The target was Methyltransferase type 11, from Desulfobacterales.

Target sequence: MKNTGKNQWYDGYLYGWFFDPVETANRQMILDFVPEGSTVLDVGCGTGRLALELAAKCRHVTGVDLSRRMLAYCERQKNKRGVKNLDFAFGDSTRLAQDLDRSYDVAVTSLALHEMGPDERHATVRAMAAVADRLVISDHTVPQPATLPGFVIHLMEWSLGGRDIFPLYREYVVSGGILGALERCGLSPDRQRMDRHGIRHVVTASTRTDVLRDPLP

Starting minibinder: MTREERRAEIVRAGLRLYRAWKASKESEEGRREYARERERLLALLEEDLRRDPGDEWARNVLDYLRRVK

The predicted pose of the binder on its target:
Amino acid sequence: MKNTGKNQWYDGYLYGWFFDPVETANRQMILDFVPEGSTVLDVGCGTGRLALELAAKCRHVTGVDLSRRMLAYCERQKNKRGVKNLDFAFGDSTRLAQDLDRSYDVAVTSLALHEMGPDERHATVRAMAAVADRLVISDHTVPQPATLPGFVIHLMEWSLGGRDIFPLYREYVVSGGILGALERCGLSPDRQRMDRHGIRHVVTASTRTDVLRDPLP
Amino acid sequence: MTREERRAEIVRAGLRLYRAWKASKESEEGRREYARERERLLALLEEDLRRDPGDEWARNVLDYLRRVK
């Protein structure tokens, strides 16, 4: 969740009301790609909404985030709802293999990669691939949709969010988004889905070495 | 008017454009409103860039809007 710092009462209400259906659709697309009974790592789990929904269908969910405030919120929501198969940990997304002592069926990240520079983005994808058999990644669709809803989401996201993210987002777009990041990390996407207006997409990739891959030219 | 105040006006114009876009699917009046609001938002962005040609945020928003019919 972005913190605008000013006009917070206005920005918070406007952001939540306007974006809630888009965020709900995004979480559902992710859930559709995560098999029941999976062990799941949610990288950059934020407020924990996705992690809680994953816990309802998965064997176990671990959420990691760099924001201790968000993790405290997540723990309160977990405890309030009595969820037993969900854990949260402070963690750097680029150091997952060093910081976690277990592996997962699926690693998920949602709306995190566009906020990273290329080195951090690629390190994050590699770290996820090192600890999970499959990646499920959601972020802003690239290329950007030439639609009015796409334009409005773009306008709202970069006007109400942190100003320092915009250059990173532009680089993310120019570099080909999720598909570009997977390619640079030597991973081949296998499935992809877009939401109704093409604003967000989910891309999956297998990380197992026994999976046949096409060699690059 | 400060850069921040101009950006707030642009955001509000974008929301009006979105409302008009939804109305444009329902009526000819809505289509006319959409066209008018689109022209207004373009004008706001062009004025911002005239005052501050180095405003990369506004240029990116304008470039995106031009791709949308």

All structures and binding effects here were computed rather than measured, and they may be mistaken.

Round one made two changes to the binder, Leu41Glu in helix 2 and Glu56Tyr in helix 3. Leu41 had packed on the target's Phe151, while Glu56 only grazed its Phe166 and Arg170. One would expect this variant to bind about as tightly as the starting design, which remained the incumbent. Glu41 made no steady contact and Tyr56 merely brushed target Phe166. Small gains elsewhere may have offset the lost packing.

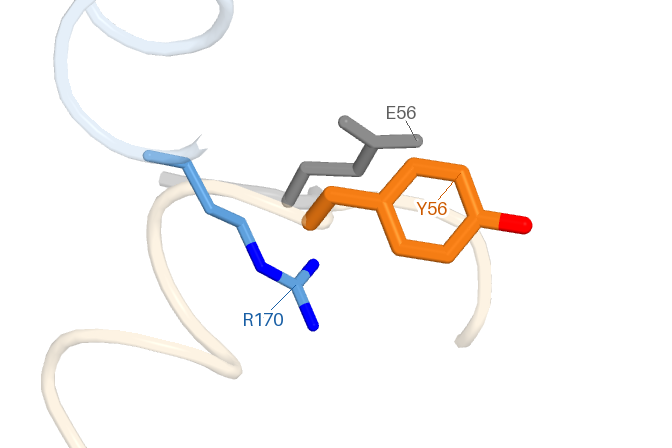
Glu56Tyr near target Arg170, with the old side chain in gray, the new in orange and the target in blue. The close-ups each come from a single predicted structure, whose polar contacts are dashed; the text follows the consensus of the predictions, so the two can differ.

Round two paired Glu4Gln in helix 1 with Leu65Thr in helix 3. Glu4 had no steady partner, and Leu65 rested on target Phe151. The variant was predicted to engage the target less strongly than the incumbent. Gln4 reached target Thr4, but Thr65 hardly met Phe151. A short, polar side chain probably covered that ring poorly, though neither change was tested alone.

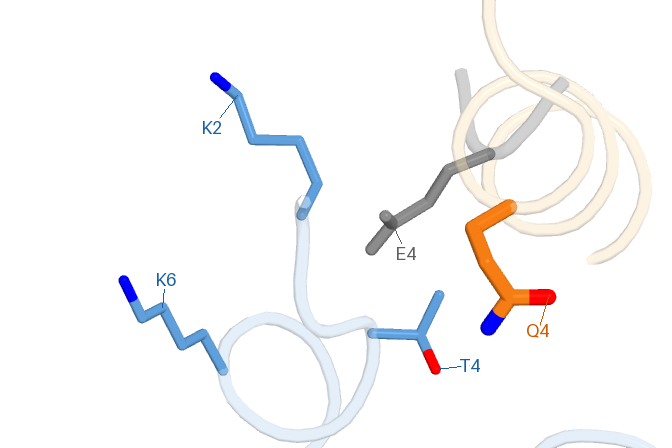
Glu4Gln beside target Lys2, Thr4 and Lys6.

Round three combined Arg7Tyr in helix 1 with Val61Ile in helix 3. Arg7 had sat near the target's like-charged Arg163, and Val61 lay against its Phe151 and Leu155. When evaluated, the pair helped predicted binding, and this design became the incumbent. Tyr7 packed on target Arg163, while Ile61 kept both of valine's partners. Relief of charge repulsion, fuller hydrophobic packing or both could have been responsible.

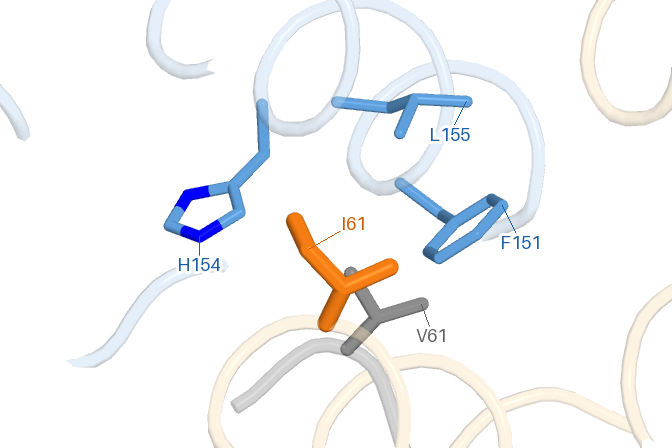
Val61Ile with target Phe151, His154 and Leu155.

Round four tried Asn60Phe in helix 3, where asparagine had hydrogen-bonded to target His154 and leaned on Phe166. The variant's affinity was estimated to be higher than the incumbent's, so it took over. Phe60 packed on the target's Gln144, Trp158, Phe166 and Tyr169. In such aromatic surroundings, burying a broad ring was apparently worth more than the hydrogen bond it displaced.

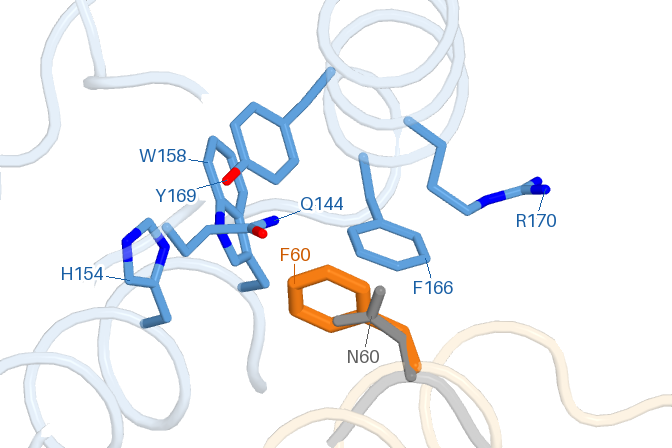
Asn60Phe among target Gln144, His154, Trp158, Phe166, Tyr169 and Arg170.

Round five brought Tyr18Arg, Glu56Gly, Leu65Glu and Val68Leu. In helix 1, Tyr18 had packed on the target's Phe18 and Val152. Glu56 by now formed a salt bridge with target Arg170, Leu65 covered target Phe151, and Val68, in the binder's tail, sat on target Ala146, Thr147 and Leu148. The prediction flagged this variant as probably far looser than the incumbent. No reliable bound arrangement emerged. Two charges placed against nonpolar surface were plausible culprits, as was a helix-weakening glycine.

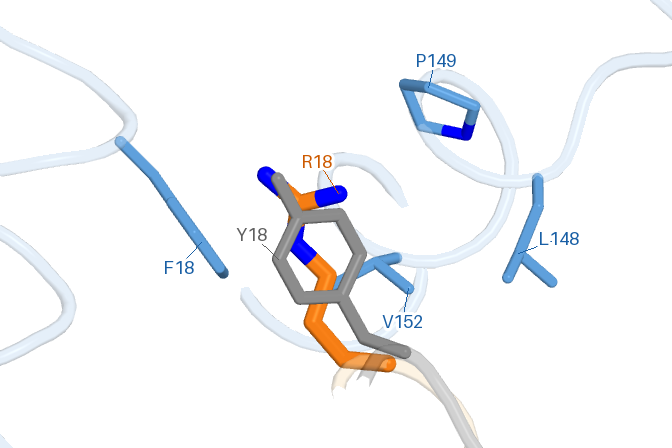
Tyr18Arg, laid onto the earlier design's pose, with target Phe18, Leu148, Pro149 and Val152.

Round six tested Tyr18Ile alone, replacing the ring that lay on the target's Phe18 and Val152. One would expect this variant to bind more weakly than the incumbent. Ile18 kept target Val152 and traded Phe18 for Leu14. The binder shifted, and despite some fresh contacts, its Trp57 lost both target Leu155 and a hydrogen bond to the backbone of Trp158. Hydrophobicity alone seemed insufficient at position 18, where a flat ring may have helped seat the binder.

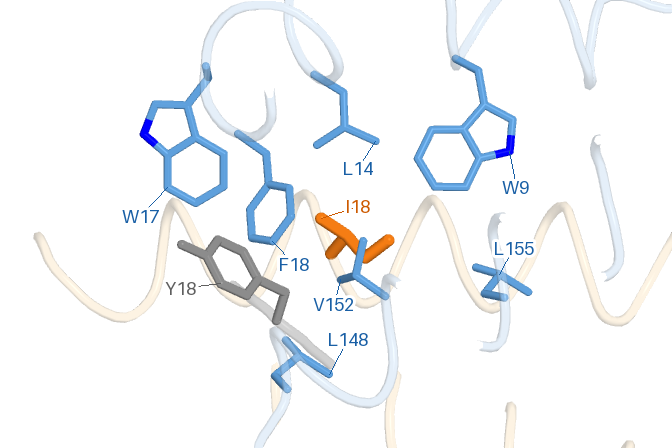
Tyr18Ile amid target Trp9, Leu14, Trp17, Phe18, Leu148, Val152 and Leu155.

Round seven combined Tyr18Phe, Glu56Tyr, Leu65Met and Arg67Leu. The first three old residues had touched the target's Phe18 and Val152, Arg170, and Phe151 respectively, and Arg67 in helix 3 had hydrogen-bonded to its Gln144. As modelled, the variant engaged the target far less strongly than the incumbent. It could not be placed with confidence, leaving no contacts to explain the drop. Losing two polar links together might have contributed.

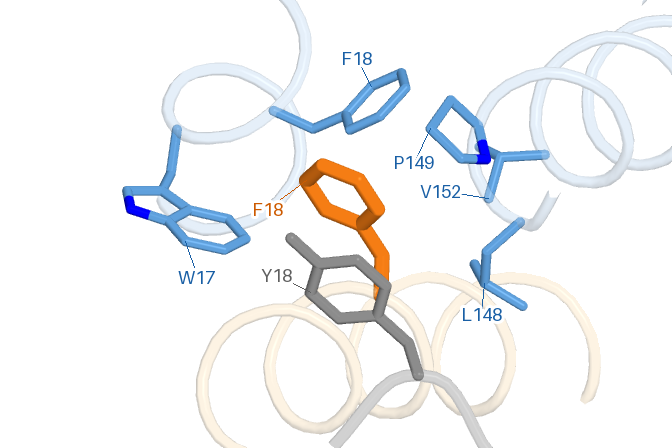
Tyr18Phe with target Trp17, Phe18, Leu148, Pro149 and Val152.

Round eight introduced Gly14Asp in helix 1 and Glu56Ser. Gly14 had lightly touched target Val152 and Leu155, and Glu56 had paired with target Arg170. Evaluation indicated that the changes badly hurt predicted binding, and no convincing complex formed. Glycine may have let the helix approach a greasy surface that offered neither room nor a partner for aspartate, although serine's share was unknown.

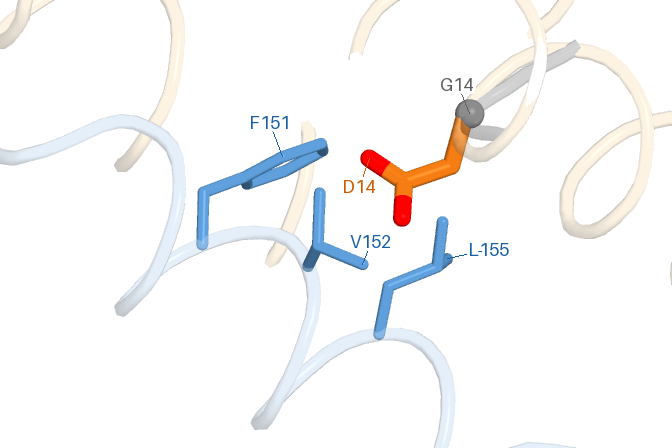
Gly14Asp, laid onto the earlier design's pose, facing target Phe151, Val152 and Leu155.

Round nine made Trp57Phe in helix 3 and Val68His. Trp57 had packed on target Leu155, Trp158 and Ser159 and hydrogen-bonded to Trp158's backbone, while Val68 occupied the target's Ala146 to Leu148 stretch. Affinity was estimated to be far below the incumbent's, with no trustworthy placement. Phenylalanine could not donate that hydrogen bond, and histidine was bulkier and more polar than valine, so either could have mattered.

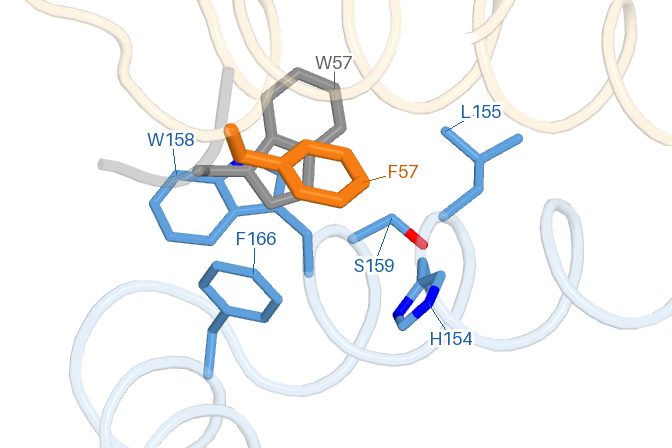
Trp57Phe with target His154, Leu155, Trp158, Ser159 and Phe166.

Round ten changed a single residue, Val68Gln, at that same contact with target Ala146, Thr147 and Leu148. This variant was flagged as likely to bind far more loosely than the incumbent. One substitution sufficed to leave the model without a dependable complex. The compact, nonpolar valine probably anchored the binder's tail in a way that a long amide could not.

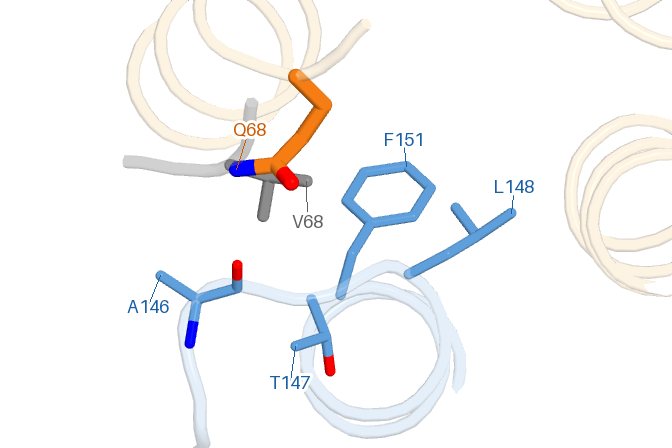
Val68Gln beside target Ala146, Thr147, Leu148 and Phe151.

Round eleven tried Arg12Tyr and Leu15Glu in helix 1, with Phe60Tyr and Arg67Tyr. Arg12 had no steady partner, Leu15 touched target Phe18, Phe60 filled its aromatic site, and Arg67 bonded to target Gln144. One would expect far weaker binding than the incumbent's. The binder moved, putting Tyr12 on target Leu14 and Glu15 on target Trp17. Tyr60 touched only target His154, Tyr67 held nothing steadily, and the binder's Trp57 lost much of its grip. Added polarity at positions 15 and 60 may have unsettled the packing.

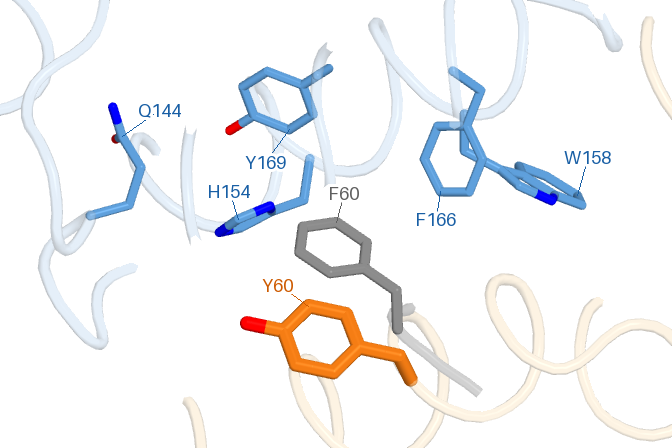
Phe60Tyr with target Gln144, His154, Trp158, Phe166 and Tyr169.

Round twelve paired Tyr34His in helix 2 with Val68Gly. Both old residues had packed on target Leu148, and valine also on Ala146 and Thr147. The variant was computed to engage the target far less strongly than the incumbent, and it found no credible docking position. Both changes withdrew nonpolar surface from around target Leu148, which plausibly explained the loss.

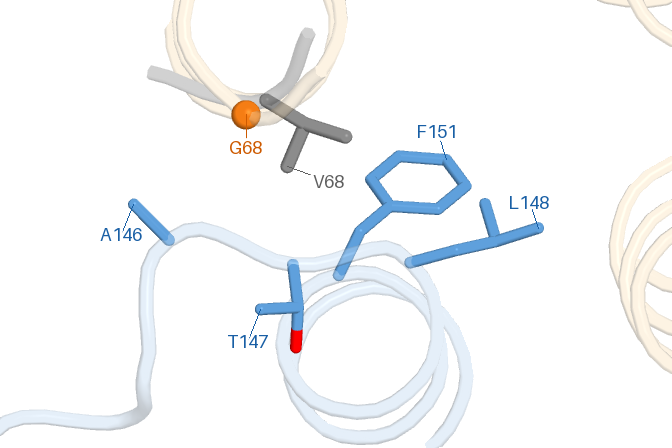
Val68Gly next to target Ala146, Thr147, Leu148 and Phe151.

Round thirteen made Tyr34Phe and Phe60Trp. Tyr34 had lain on target Leu148, and Phe60 on target Gln144, Trp158, Phe166 and Tyr169. On evaluation, the pair neither helped nor hurt predicted binding, so the incumbent stayed. Phe34 kept its partner, suggesting that the hydroxyl was dispensable. Trp60 retained target Gln144 and Phe166 but exchanged the other two for Arg170 and Val173, apparently an even trade.

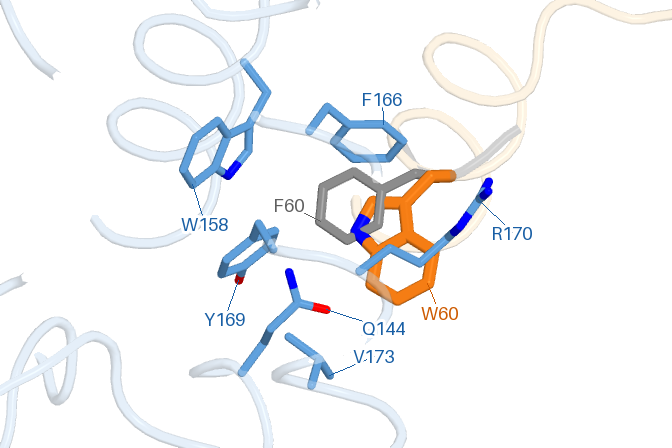
Phe60Trp among target Gln144, Trp158, Phe166, Tyr169, Arg170 and Val173.

Round fourteen combined Val11Ile and Tyr18Phe in helix 1 with Trp57Gln and Tyr64Ser in helix 3. Val11 had touched target Leu155, Tyr18 the target's Phe18 and Val152, and Trp57 its Leu155, Trp158 and Ser159. Tyr64 had packed from target Gln144 to His154, hydrogen-bonding to the backbone of Pro145, Gly150 and Phe151. Affinity was estimated to be higher than the incumbent's, and all four changes were carried forward.

The binder settled differently. Ile11 added target Ser159, and the binder's Phe18 nestled among the target's Trp9, Leu14, Phe18, Phe19 and Val152. Gln57 hydrogen-bonded to target Trp158 and packed on it and Phe166, while Tyr7 gained a bond to Trp158's backbone. Ser64 kept only faint contacts. Removing two bulky rings perhaps let helix 1 seat more fully, but no change could claim sole credit. Tyr18Phe had also appeared in round seven, so its companions evidently mattered.

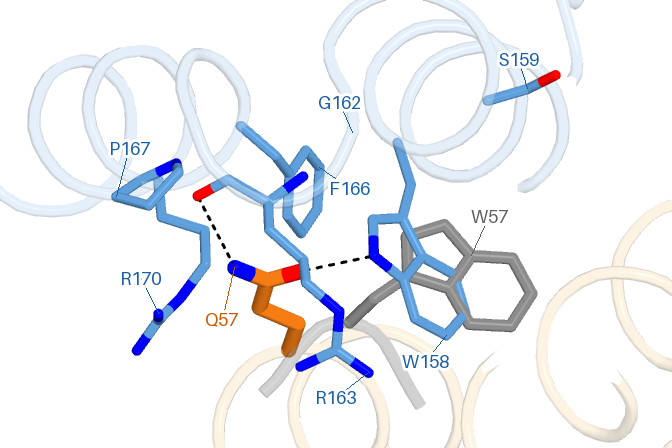
Trp57Gln with target Trp158, Ser159, Gly162, Arg163, Phe166, Pro167 and Arg170.

Round fifteen tested Glu56Met, at the salt bridge to target Arg170. The variant came out as probably indistinguishable from the incumbent in predicted binding and was not adopted. Met56 scarcely reached the arginine. The bridge therefore seemed to add little, as often happens when water competes for both charges.

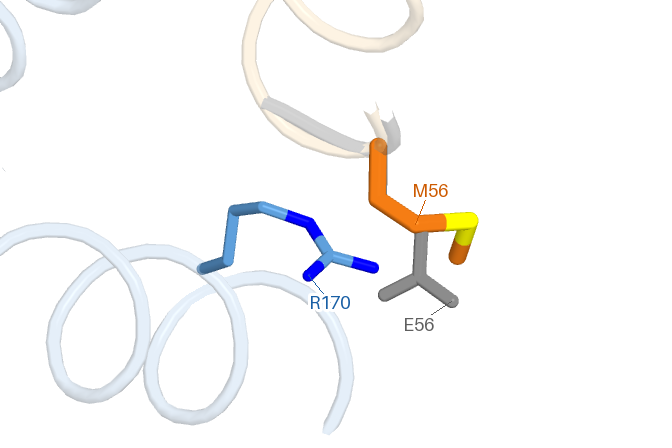
Glu56Met near target Arg170.

Round sixteen tried Gln57Trp, replacing the glutamine that hydrogen-bonded to target Trp158 and packed on it and Phe166. One would expect this reversion to bind more weakly than the incumbent, which stayed. Trp57 kept the packing but not the hydrogen bond, and the binder's Tyr7 lost its bonds to the backbone of target Trp158 and Ser159. In the shifted arrangement, the slimmer glutamine probably left room for that polar network.

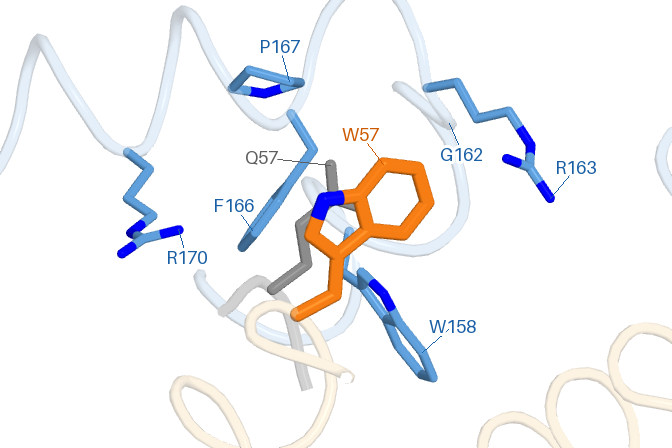
Gln57Trp with target Trp158, Gly162, Arg163, Phe166, Pro167 and Arg170.

The best design overall came from round fourteen and carried Arg7Tyr, Val11Ile, Tyr18Phe, Trp57Gln, Asn60Phe, Val61Ile and Tyr64Ser. It was predicted to bind far better than the start, through a confidently modelled interface.

Final sequence: MTREERYAEIIRAGLRLFRAWKASKESEEGRREYARERERLLALLEEDLRRDPGDEQARFILDSLRRVK

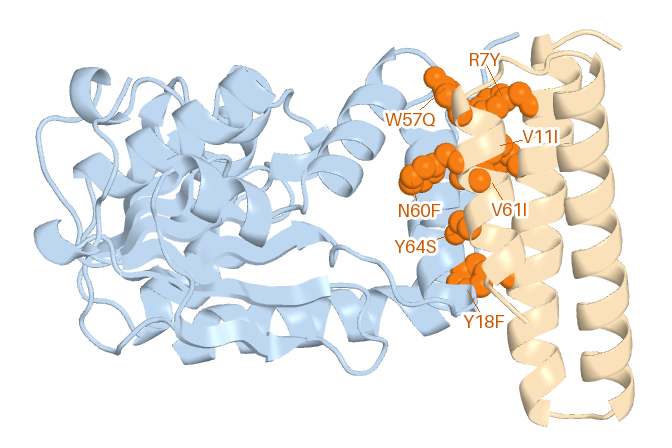
The whole final complex, with the target in pale blue, the binder in pale orange and the side chains that differ from the start as orange spheres.

For this target, the predictions favored broad nonpolar packing with a few well-placed hydrogen bonds. They favored aromatic rings at binder positions 18 and 60, the first near target Phe18 and Val152, the second against target Phe166. The best design covered target Phe151 and Leu155 with Ile11, Ile61 and Leu65, and target Leu148 with Trp21, Tyr34 and the compact Val68. Once the binder had shifted, with a small residue at 64, the predictions preferred glutamine at 57, bonding to target Trp158 alongside Tyr7, while the charge at 56 looked optional.

The clearest things to avoid were a long polar residue at 68 and swapping the ring at 18 for a branched side chain. On less direct evidence, the predictions also disfavored charges at 14, 15, 18 and 65, and arginine at 7 facing the target's Arg163.